The binder in this story covered a patch of beta strands and loops on a secreted protein from an unclassified Streptomyces. One strand in the patch had backbone groups free for hydrogen bonding, with a mix of hydrophobic and polar side chains around it.

The target sequence: MRIKRSLGAAAVLATAVTALAVPQAEAGQAAPAPASVQAKSPTVSPSTGHAPIYNDAGLISCQVGSLCTAVWDPARGQWRVDRFEKCGTYYLSYWEGAGTYINNQTGGAVGKFIRADETSKKAPADNKSHPINWSEFWSIKPC

The starting minibinder, 76 residues long: QTLKELLRAAGFLQPGIIFKEGSIKGNTLYLLGEYSEDGKNYTASAMLPISDEIKEILESLSDEEFKEFIEELAKQ

Computed backbone of the complex, before any changes:
Amino acid sequence: MRIKRSLGAAAVLATAVTALAVPQAEAGQAAPAPASVQAKSPTVSPSTGHAPIYNDAGLISCQVGSLCTAVWDPARGQWRVDRFEKCGTYYLSYWEGAGTYINNQTGGAVGKFIRADETSKKAPADNKSHPINWSEFWSIKPC
Amino acid sequence: QTLKELLRAAGFLQPGIIFKEGSIKGNTLYLLGEYSEDGKNYTASAMLPISDEIKEILESLSDEEFKEFIEELAKQ
């Protein structure tokens, strides 16, 4: 049941619905990738052991015990989500642009996103979503 | 985009999710929530596009109203 608040979000949202009859996002298209740019799908090697998930909303469903990432796949027009559960080094190809990650690992695990010069961004297991620019990273060490 | 379409998109993300936090950057609503399925616990995040009209409405809400809007997404 909805909350009975006098200024509840549902009541406020209902009164504003008429202002929201807008075309869907694709009618106001921002140009995603220029036609002259060769779109490549991001990949990871070796396999994480879990199939990547693709979706339009960048949805990450990160199980406790995992480090999870979202990177844009321009060839598919969707977000690619990977789940890293085992320690090791996973090499990234064509991971570019803004995305997100969640470190939901246990045991005080600290993930690392590793740059070409071998410096790293540390990702403690804080179970929060974080922005990241994937373009600068070549590999991931979940733990 | 309508509020009903946004609520529907959020409800499609994961049945039983409880959204705990949300924020707006540009024309994107960022959501963070939790759910359990088959005895396993998950943290979920999503990036939902929003129109300028929806953005204006959501940004006009007080912090309390916005938090309740986020929680109402989870009740769908």

Every structure, and the direction of every change in binding, came from computation and was never checked by measurement.

At the start, the binder's third strand paired with the target through backbone hydrogen bonds, joining binder N41, T43, S45 and M47 to target V64, C62, I60 and A57, respectively. Side chains filled in around them: binder Y42 lay over target S61, C62 and Q63, while M47 rested against target G58 and W79. Each mutant was made from the parent sequence, meaning the best design up to that point, and was compared with it.

The first mutant was L13->I + L32->R. Binder L13, in a loop, had leaned on target L59, and L32, in the second strand, had grazed target S129. The pair ranked lower than the parent sequence and yielded no reliable bound structure. A reshaped contact with target L59 or a long, charged side chain at binder position 32 could have been responsible, but the two were not separated.

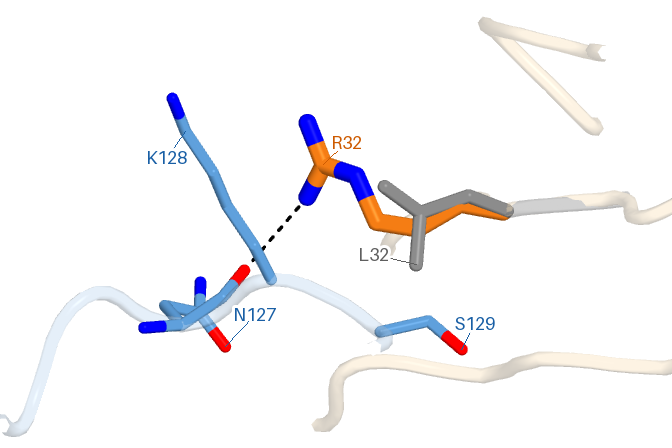
Binder swap L32->R near target N127, K128 and S129, with the old side chain in gray, the new one in orange and target residues in blue. Throughout, dashed lines are the polar contacts of just the one model drawn; the text follows the consensus of the predictions, so the two can differ.

E65->N changed a residue in the binder's third helix that had only brushed target R5. The swap was predicted to be neutral and was not kept. N65 found no lasting partner, while the binder shifted and brought its L32 against target K128. Removing a negative charge near an arginine might have been costly, so the result suggested that this pairing had contributed little.

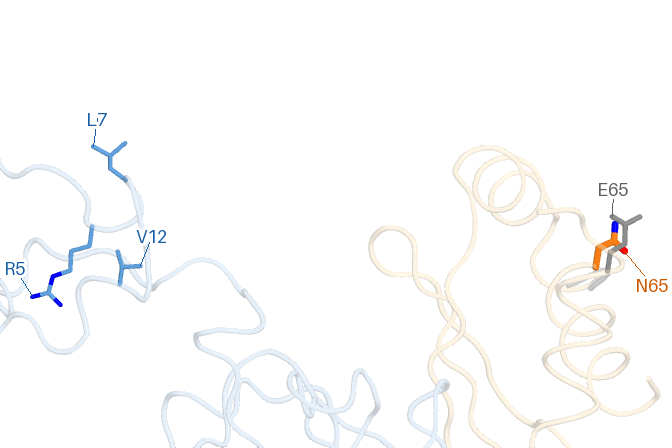
Binder swap E65->N, with target R5, L7 and V12.

E65->D shortened the same glutamate beside target R5 while preserving its charge. It scored about level with the parent sequence, which stayed in place. The binder moved again, and D65 made no consistent contact. With or without a charge, this position seemed to matter little.

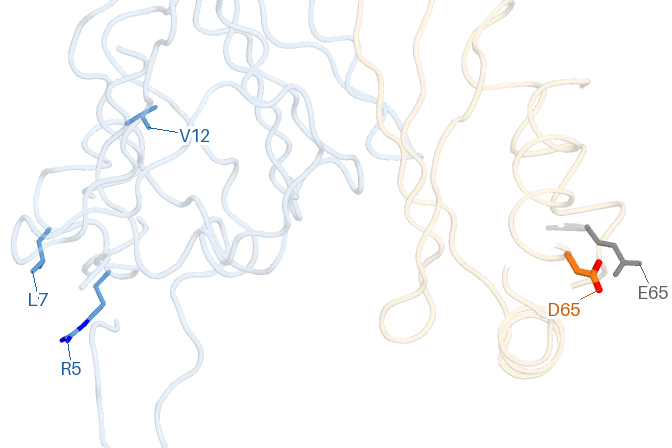
Binder swap E65->D, with target R5, L7 and V12.

Next came S45->V + E72->K. Binder S45 had shared a backbone hydrogen bond with target I60, whereas E72, in the third helix, had no regular partner. This mutant scored below the parent sequence, and its placement on the target was uncertain. Valine usually suits a beta strand, so strand preference offered no explanation. Its branched shape may have fitted poorly here, or the charge reversal on the helix may have done the harm.

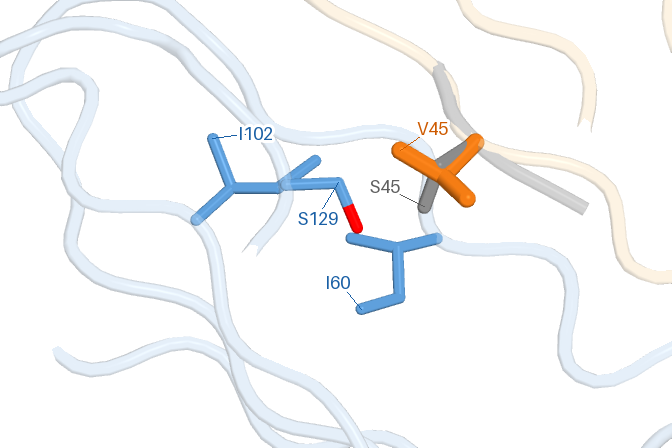
Binder swap S45->V laid onto the parent's pose, with target I60, I102 and S129.

N41->P + S45->F altered two residues of the pairing strand, whose backbones had bonded to target V64 and I60. The mutant ranked higher and became the parent sequence. Both backbone bonds survived a shift in pose, although binder T43 stopped packing against target N127. P41 now also pressed on target V64, and F45 settled against target I60, T100 and S129.

Proline has no backbone NH to donate, but its carbonyl can still accept a hydrogen bond. Both swaps therefore added nonpolar contact while preserving the pairing, a plausible source of the gain, though neither could be credited alone. The phenyl ring may also have reached surface that the earlier valine was too short to cover.

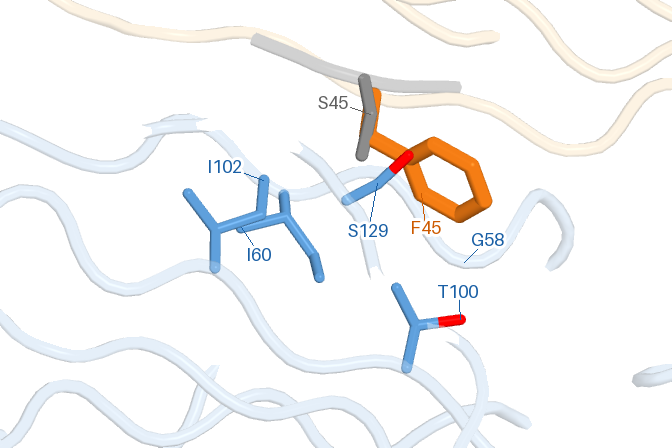
Binder swap S45->F, with the old binder laid onto the new pose beside target G58, I60, T100, I102 and S129.

In A10->L + Y30->N, the alanine of the binder's first helix had lightly touched target A57 and L59, and the second-strand tyrosine had made no steady contact. The combination was predicted to be strongly deleterious. In the altered pose, L10 sat against target A57 and binder T43 regained its packing with target N127, so new contacts did not guarantee a better design. Leucine may have crowded the helix, or losing tyrosine may have weakened the binder's own sheet.

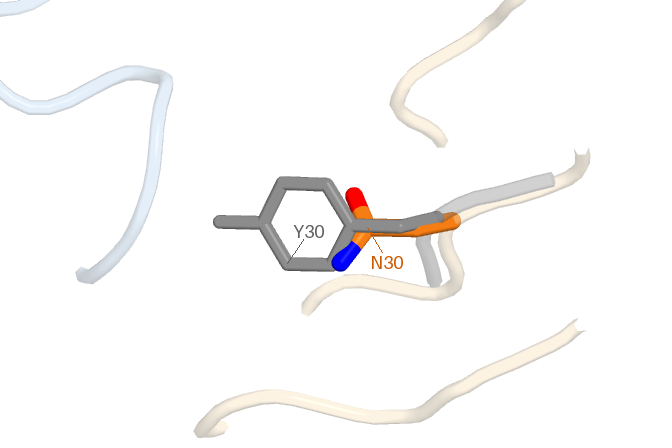
Binder swap Y30->N, with the old binder laid onto the new pose and no target residue near enough to draw.

A44->R put a long side chain on the pairing strand, where alanine had just skimmed target I60. It scored above the parent sequence and was carried forward. R44 lay along target L59 and hydrogen-bonded to target S61. As the binder adjusted, its Y35 gave up a hydrogen bond to that serine, and its E34 gained one to target N127. Arginine probably suited the spot because its hydrocarbon stem could cover a leucine while it also offered hydrogen bonds to a nearby polar residue.

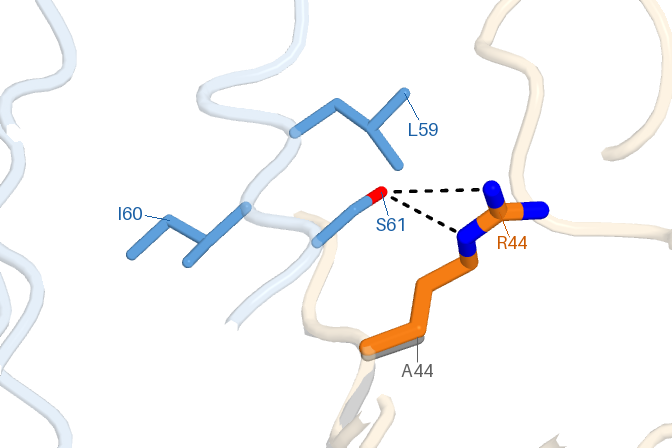
Binder swap A44->R, with target L59, I60 and S61.

A10->G removed the methyl group from the alanine at the fringe of target A57 and L59. The swap was predicted to be beneficial, and it joined the parent sequence. Glycine made the same faint contacts, which left the gain unexplained. Since glycine generally destabilizes helices, extra room or backbone freedom at the end of this one may have mattered more. That reading also fitted the poor showing of the mutant with leucine here.

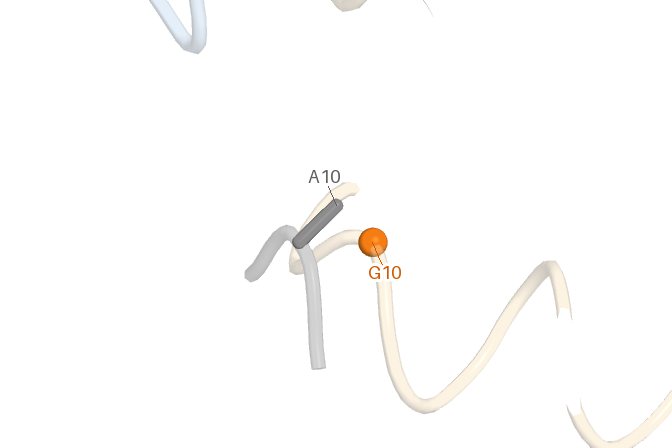
Binder swap A10->G, with the old binder laid onto the new pose and no target residue within drawing range.

I24->F + K67->F introduced two aromatic rings. Binder I24, in the first strand, had packed against target I3, while K67, in the third helix, had no stable contact. The mutant ranked far lower. Neither phenylalanine engaged the target, although the shifted binder gained a backbone hydrogen bond from F19 to target R5 and set L32 against target K128 and S129. The lost isoleucine contact, or strain from fitting bulky rings into a small fold, may have outweighed those additions.

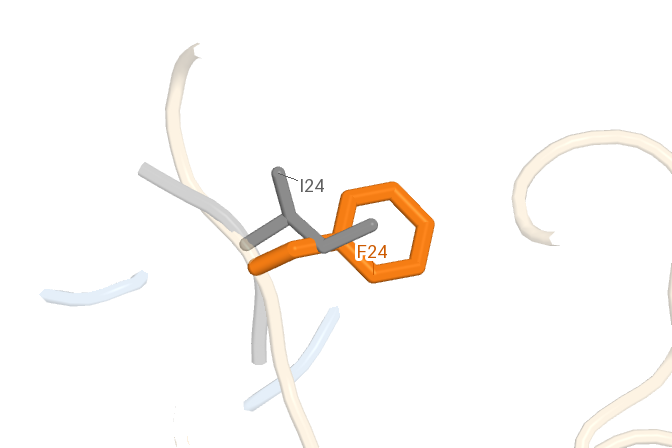
Binder swap I24->F, with the old binder laid onto the new pose and no target residue close enough to show.

G11->Q gave a side chain to a binder loop residue that had been in glancing contact with target L59. It scored below the parent sequence. The pose changed, but Q11 still only grazed that leucine. Glycine can adopt backbone angles that other residues tolerate poorly, and the turn out of the first helix may have relied on them.

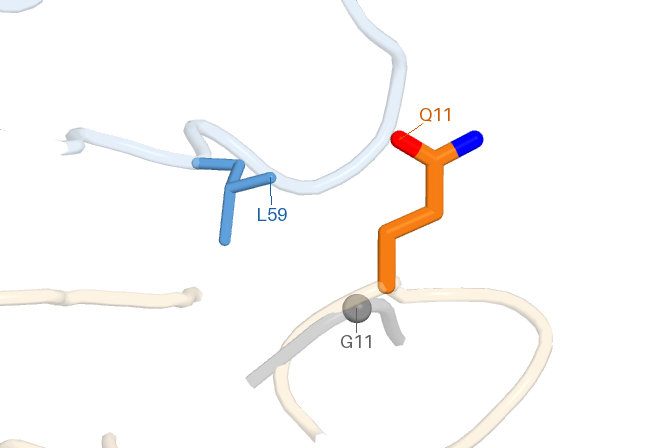
Binder swap G11->Q, with target L59.

S23->I + Y30->T placed beta-branched residues in the binder's first two strands. S23 had brushed target I3, and Y30 had lacked a steady partner. The pair was predicted to be highly deleterious, and no trustworthy pose emerged. Both mutants that removed Y30 had now fared badly, hinting at a role in the binder's fold, but each carried another swap that could have been at fault.

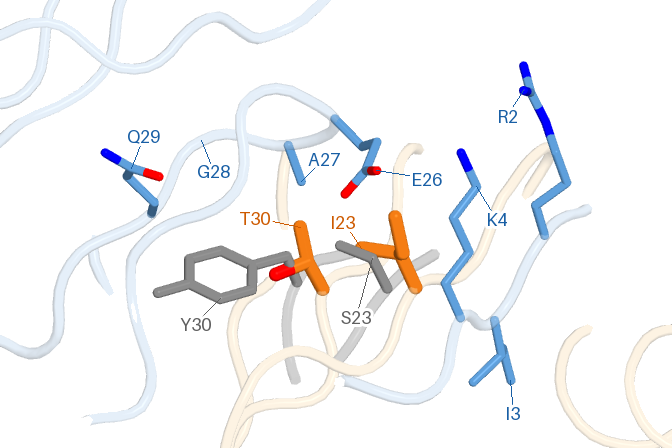
Binder swaps S23->I + Y30->T laid onto the parent's pose, with target R2 to K4 and E26 to Q29.

K25->L replaced a first-strand lysine that had no persistent contact with the target. This single swap scored far below the parent sequence, and the complex could not be modelled with confidence. No lost contact accounted for that. Perhaps the lysine had helped keep one face of the binder polar, and a greasy replacement made the fold or its orientation less well defined.

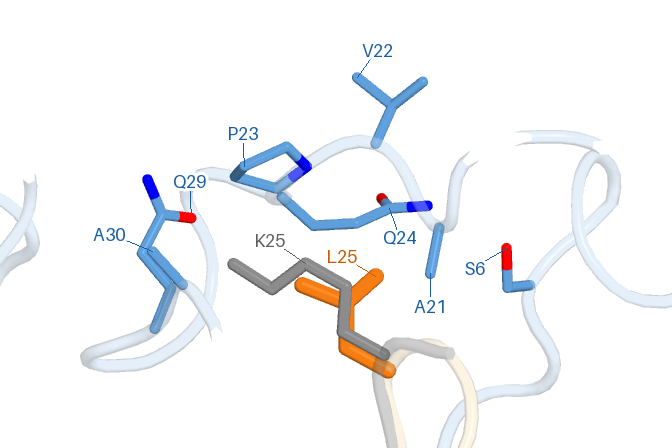
Binder swap K25->L laid onto the parent's pose, with target S6, A21 to Q24, Q29 and A30.

Then came L32->I + P41->W. Binder L32 had loosely bordered target I102, N127, K128 and S129, and P41 had both bonded to and packed against target V64. The mutant ranked much lower. W41 kept the backbone bond but lost the packing, and I32 retained only a faint touch on target S129. The repositioned binder added contacts from F45 to target I102 and from D63 to the backbone of target R2. Compact proline may have fitted the valine better than tryptophan did, although the swap at position 32 could have shared the blame.

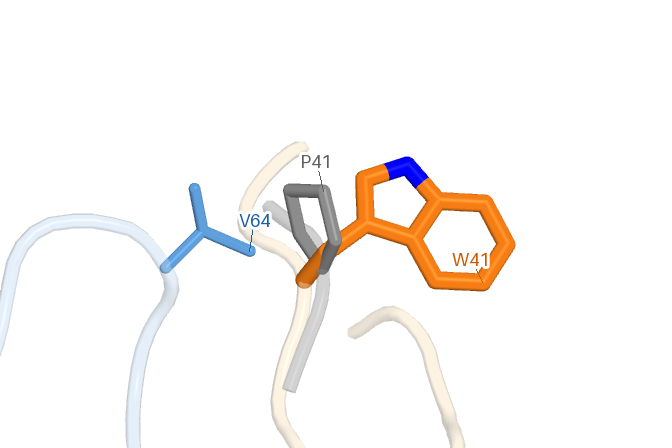
Binder swap P41->W, with target V64.

K67->W revisited the third-helix lysine that had no steady hold on the target. The swap was predicted to be deleterious. W67 nevertheless packed against target I3 and R5 and hydrogen-bonded to the backbone of target K4. Binder F19 also reached target R5, and binder I24 and E59 reached target M1, while binder K40 lost its contact with target Q63. The shift seemed to trade part of the main interface for the target's N-terminus, and chain ends are often too mobile to make good anchors.

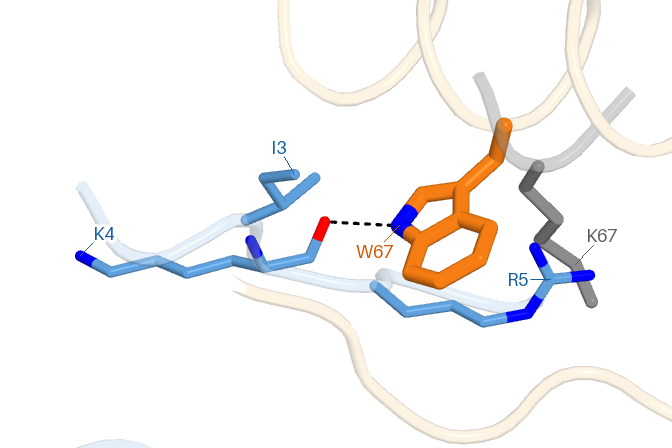
Binder swap K67->W, with the old binder laid onto the new pose beside target I3, K4 and R5.

G11->R + S23->T changed two binder residues with marginal contacts, to target L59 and I3 respectively. It scored far below the parent sequence. The binder moved, leaving R11 still at the margin of target L59 and T23 without a regular partner. As with glutamine, the result fitted a need for glycine at position 11, though a branched residue at 23 had also appeared in an earlier poor mutant.

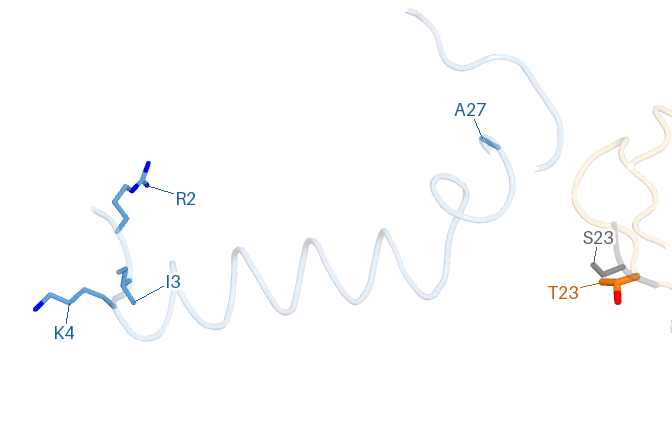
Binder swap S23->T, with target R2, I3, K4 and A27.

D63->P altered a residue of the binder's third helix that had rested on target M1. The prediction was strongly deleterious. P63 held no steady contact, and in the shifted pose binder Y35 recovered its hydrogen bond to target S61. Beyond the lost contact, proline's rigid ring may have disturbed the local backbone, or the helix may have missed the aspartate's charge.

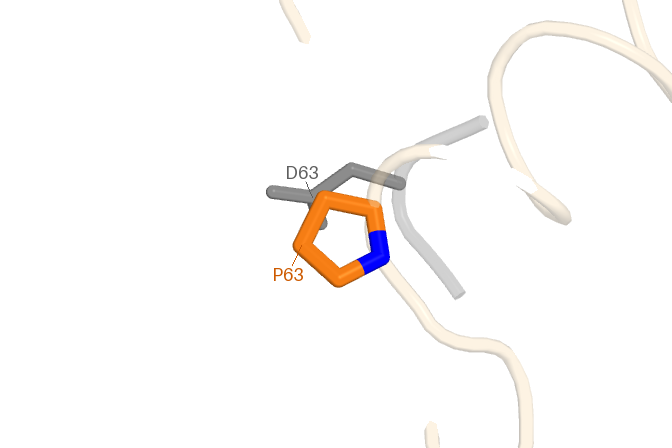
Binder swap D63->P, with the old binder laid onto the new pose and no target residue near enough to appear.

G22->K added a long, charged side chain where the binder's first strand had skimmed target I3. It ranked lower than the parent sequence. K22 found nothing to hold, and the binder shifted, again restoring the bond between its Y35 and target S61. Lysine may have been unwelcome near the target's positively charged N-terminal residues, or the strand may have needed glycine's flexibility.

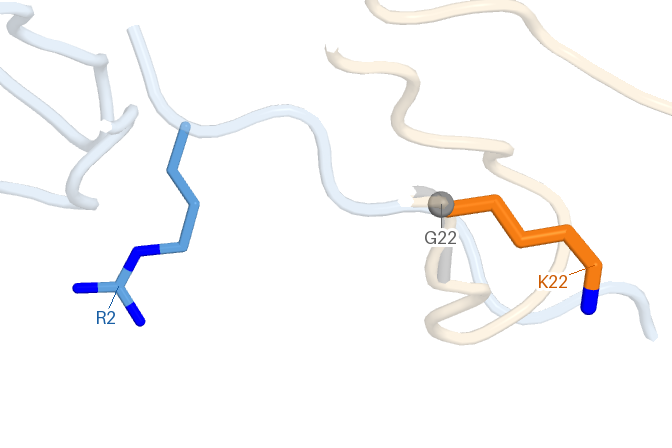
Binder swap G22->K, with target R2.

In K40->I + E59->H, the lysine on the pairing strand had lain against target Q63, and the glutamate in the second helix had just reached target R5. The mutant scored above the parent sequence, and both swaps were kept. I40 maintained the packing on target Q63, while H59 had no lasting contact. Isoleucine favors strands and may have steadied this one, but the contacts did not explain the gain, and neither swap was tested alone.

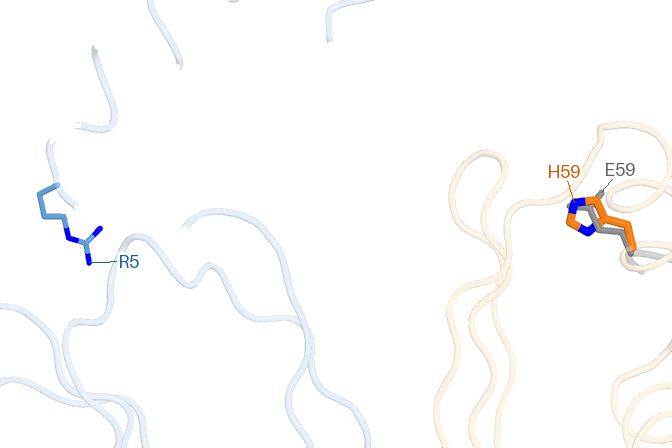
Binder swap E59->H, with target R5.

That mutant was the best design overall, carrying A10->G + K40->I + N41->P + A44->R + S45->F + E59->H. It ranked far higher than the starting binder, and its interface was predicted with confidence.

The final sequence: QTLKELLRAGGFLQPGIIFKEGSIKGNTLYLLGEYSEDGIPYTRFAMLPISDEIKEILHSLSDEEFKEFIEELAKQ

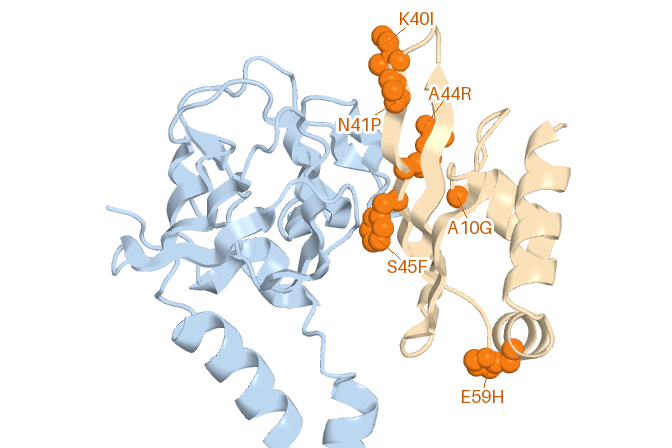
The whole final complex, with the target in pale blue, the binder in pale orange and side chains that differ from the start as orange spheres.

For this target, the predictions favored a binder strand whose positions 41, 43, 45 and 47 made backbone hydrogen bonds to target V64, C62, I60 and A57. The best version had compact nonpolar residues at 40 and 41 against target Q63 and V64, and an aromatic ring at 45 over target I60, T100 and S129, though each arrived in a double swap. Arginine at 44, spanning target L59 and S61, was favored on its own. Binder Y42 over target S61 to Q63, T43 against target I102 and N127, M47 against target G58 and W79, and E34 bonded to target N127 completed the interface, but were never varied.

Away from that strand, the predictions favored glycine at binder positions 10, 11 and 22, and keeping K25 and D63. Evidence from double swaps also argued, less firmly, for leaving S23, I24, Y30 and L32 alone. They disfavored large aromatic residues at binder position 67, and extra contacts with the target's N-terminus were no substitute for a close fit along the paired strand.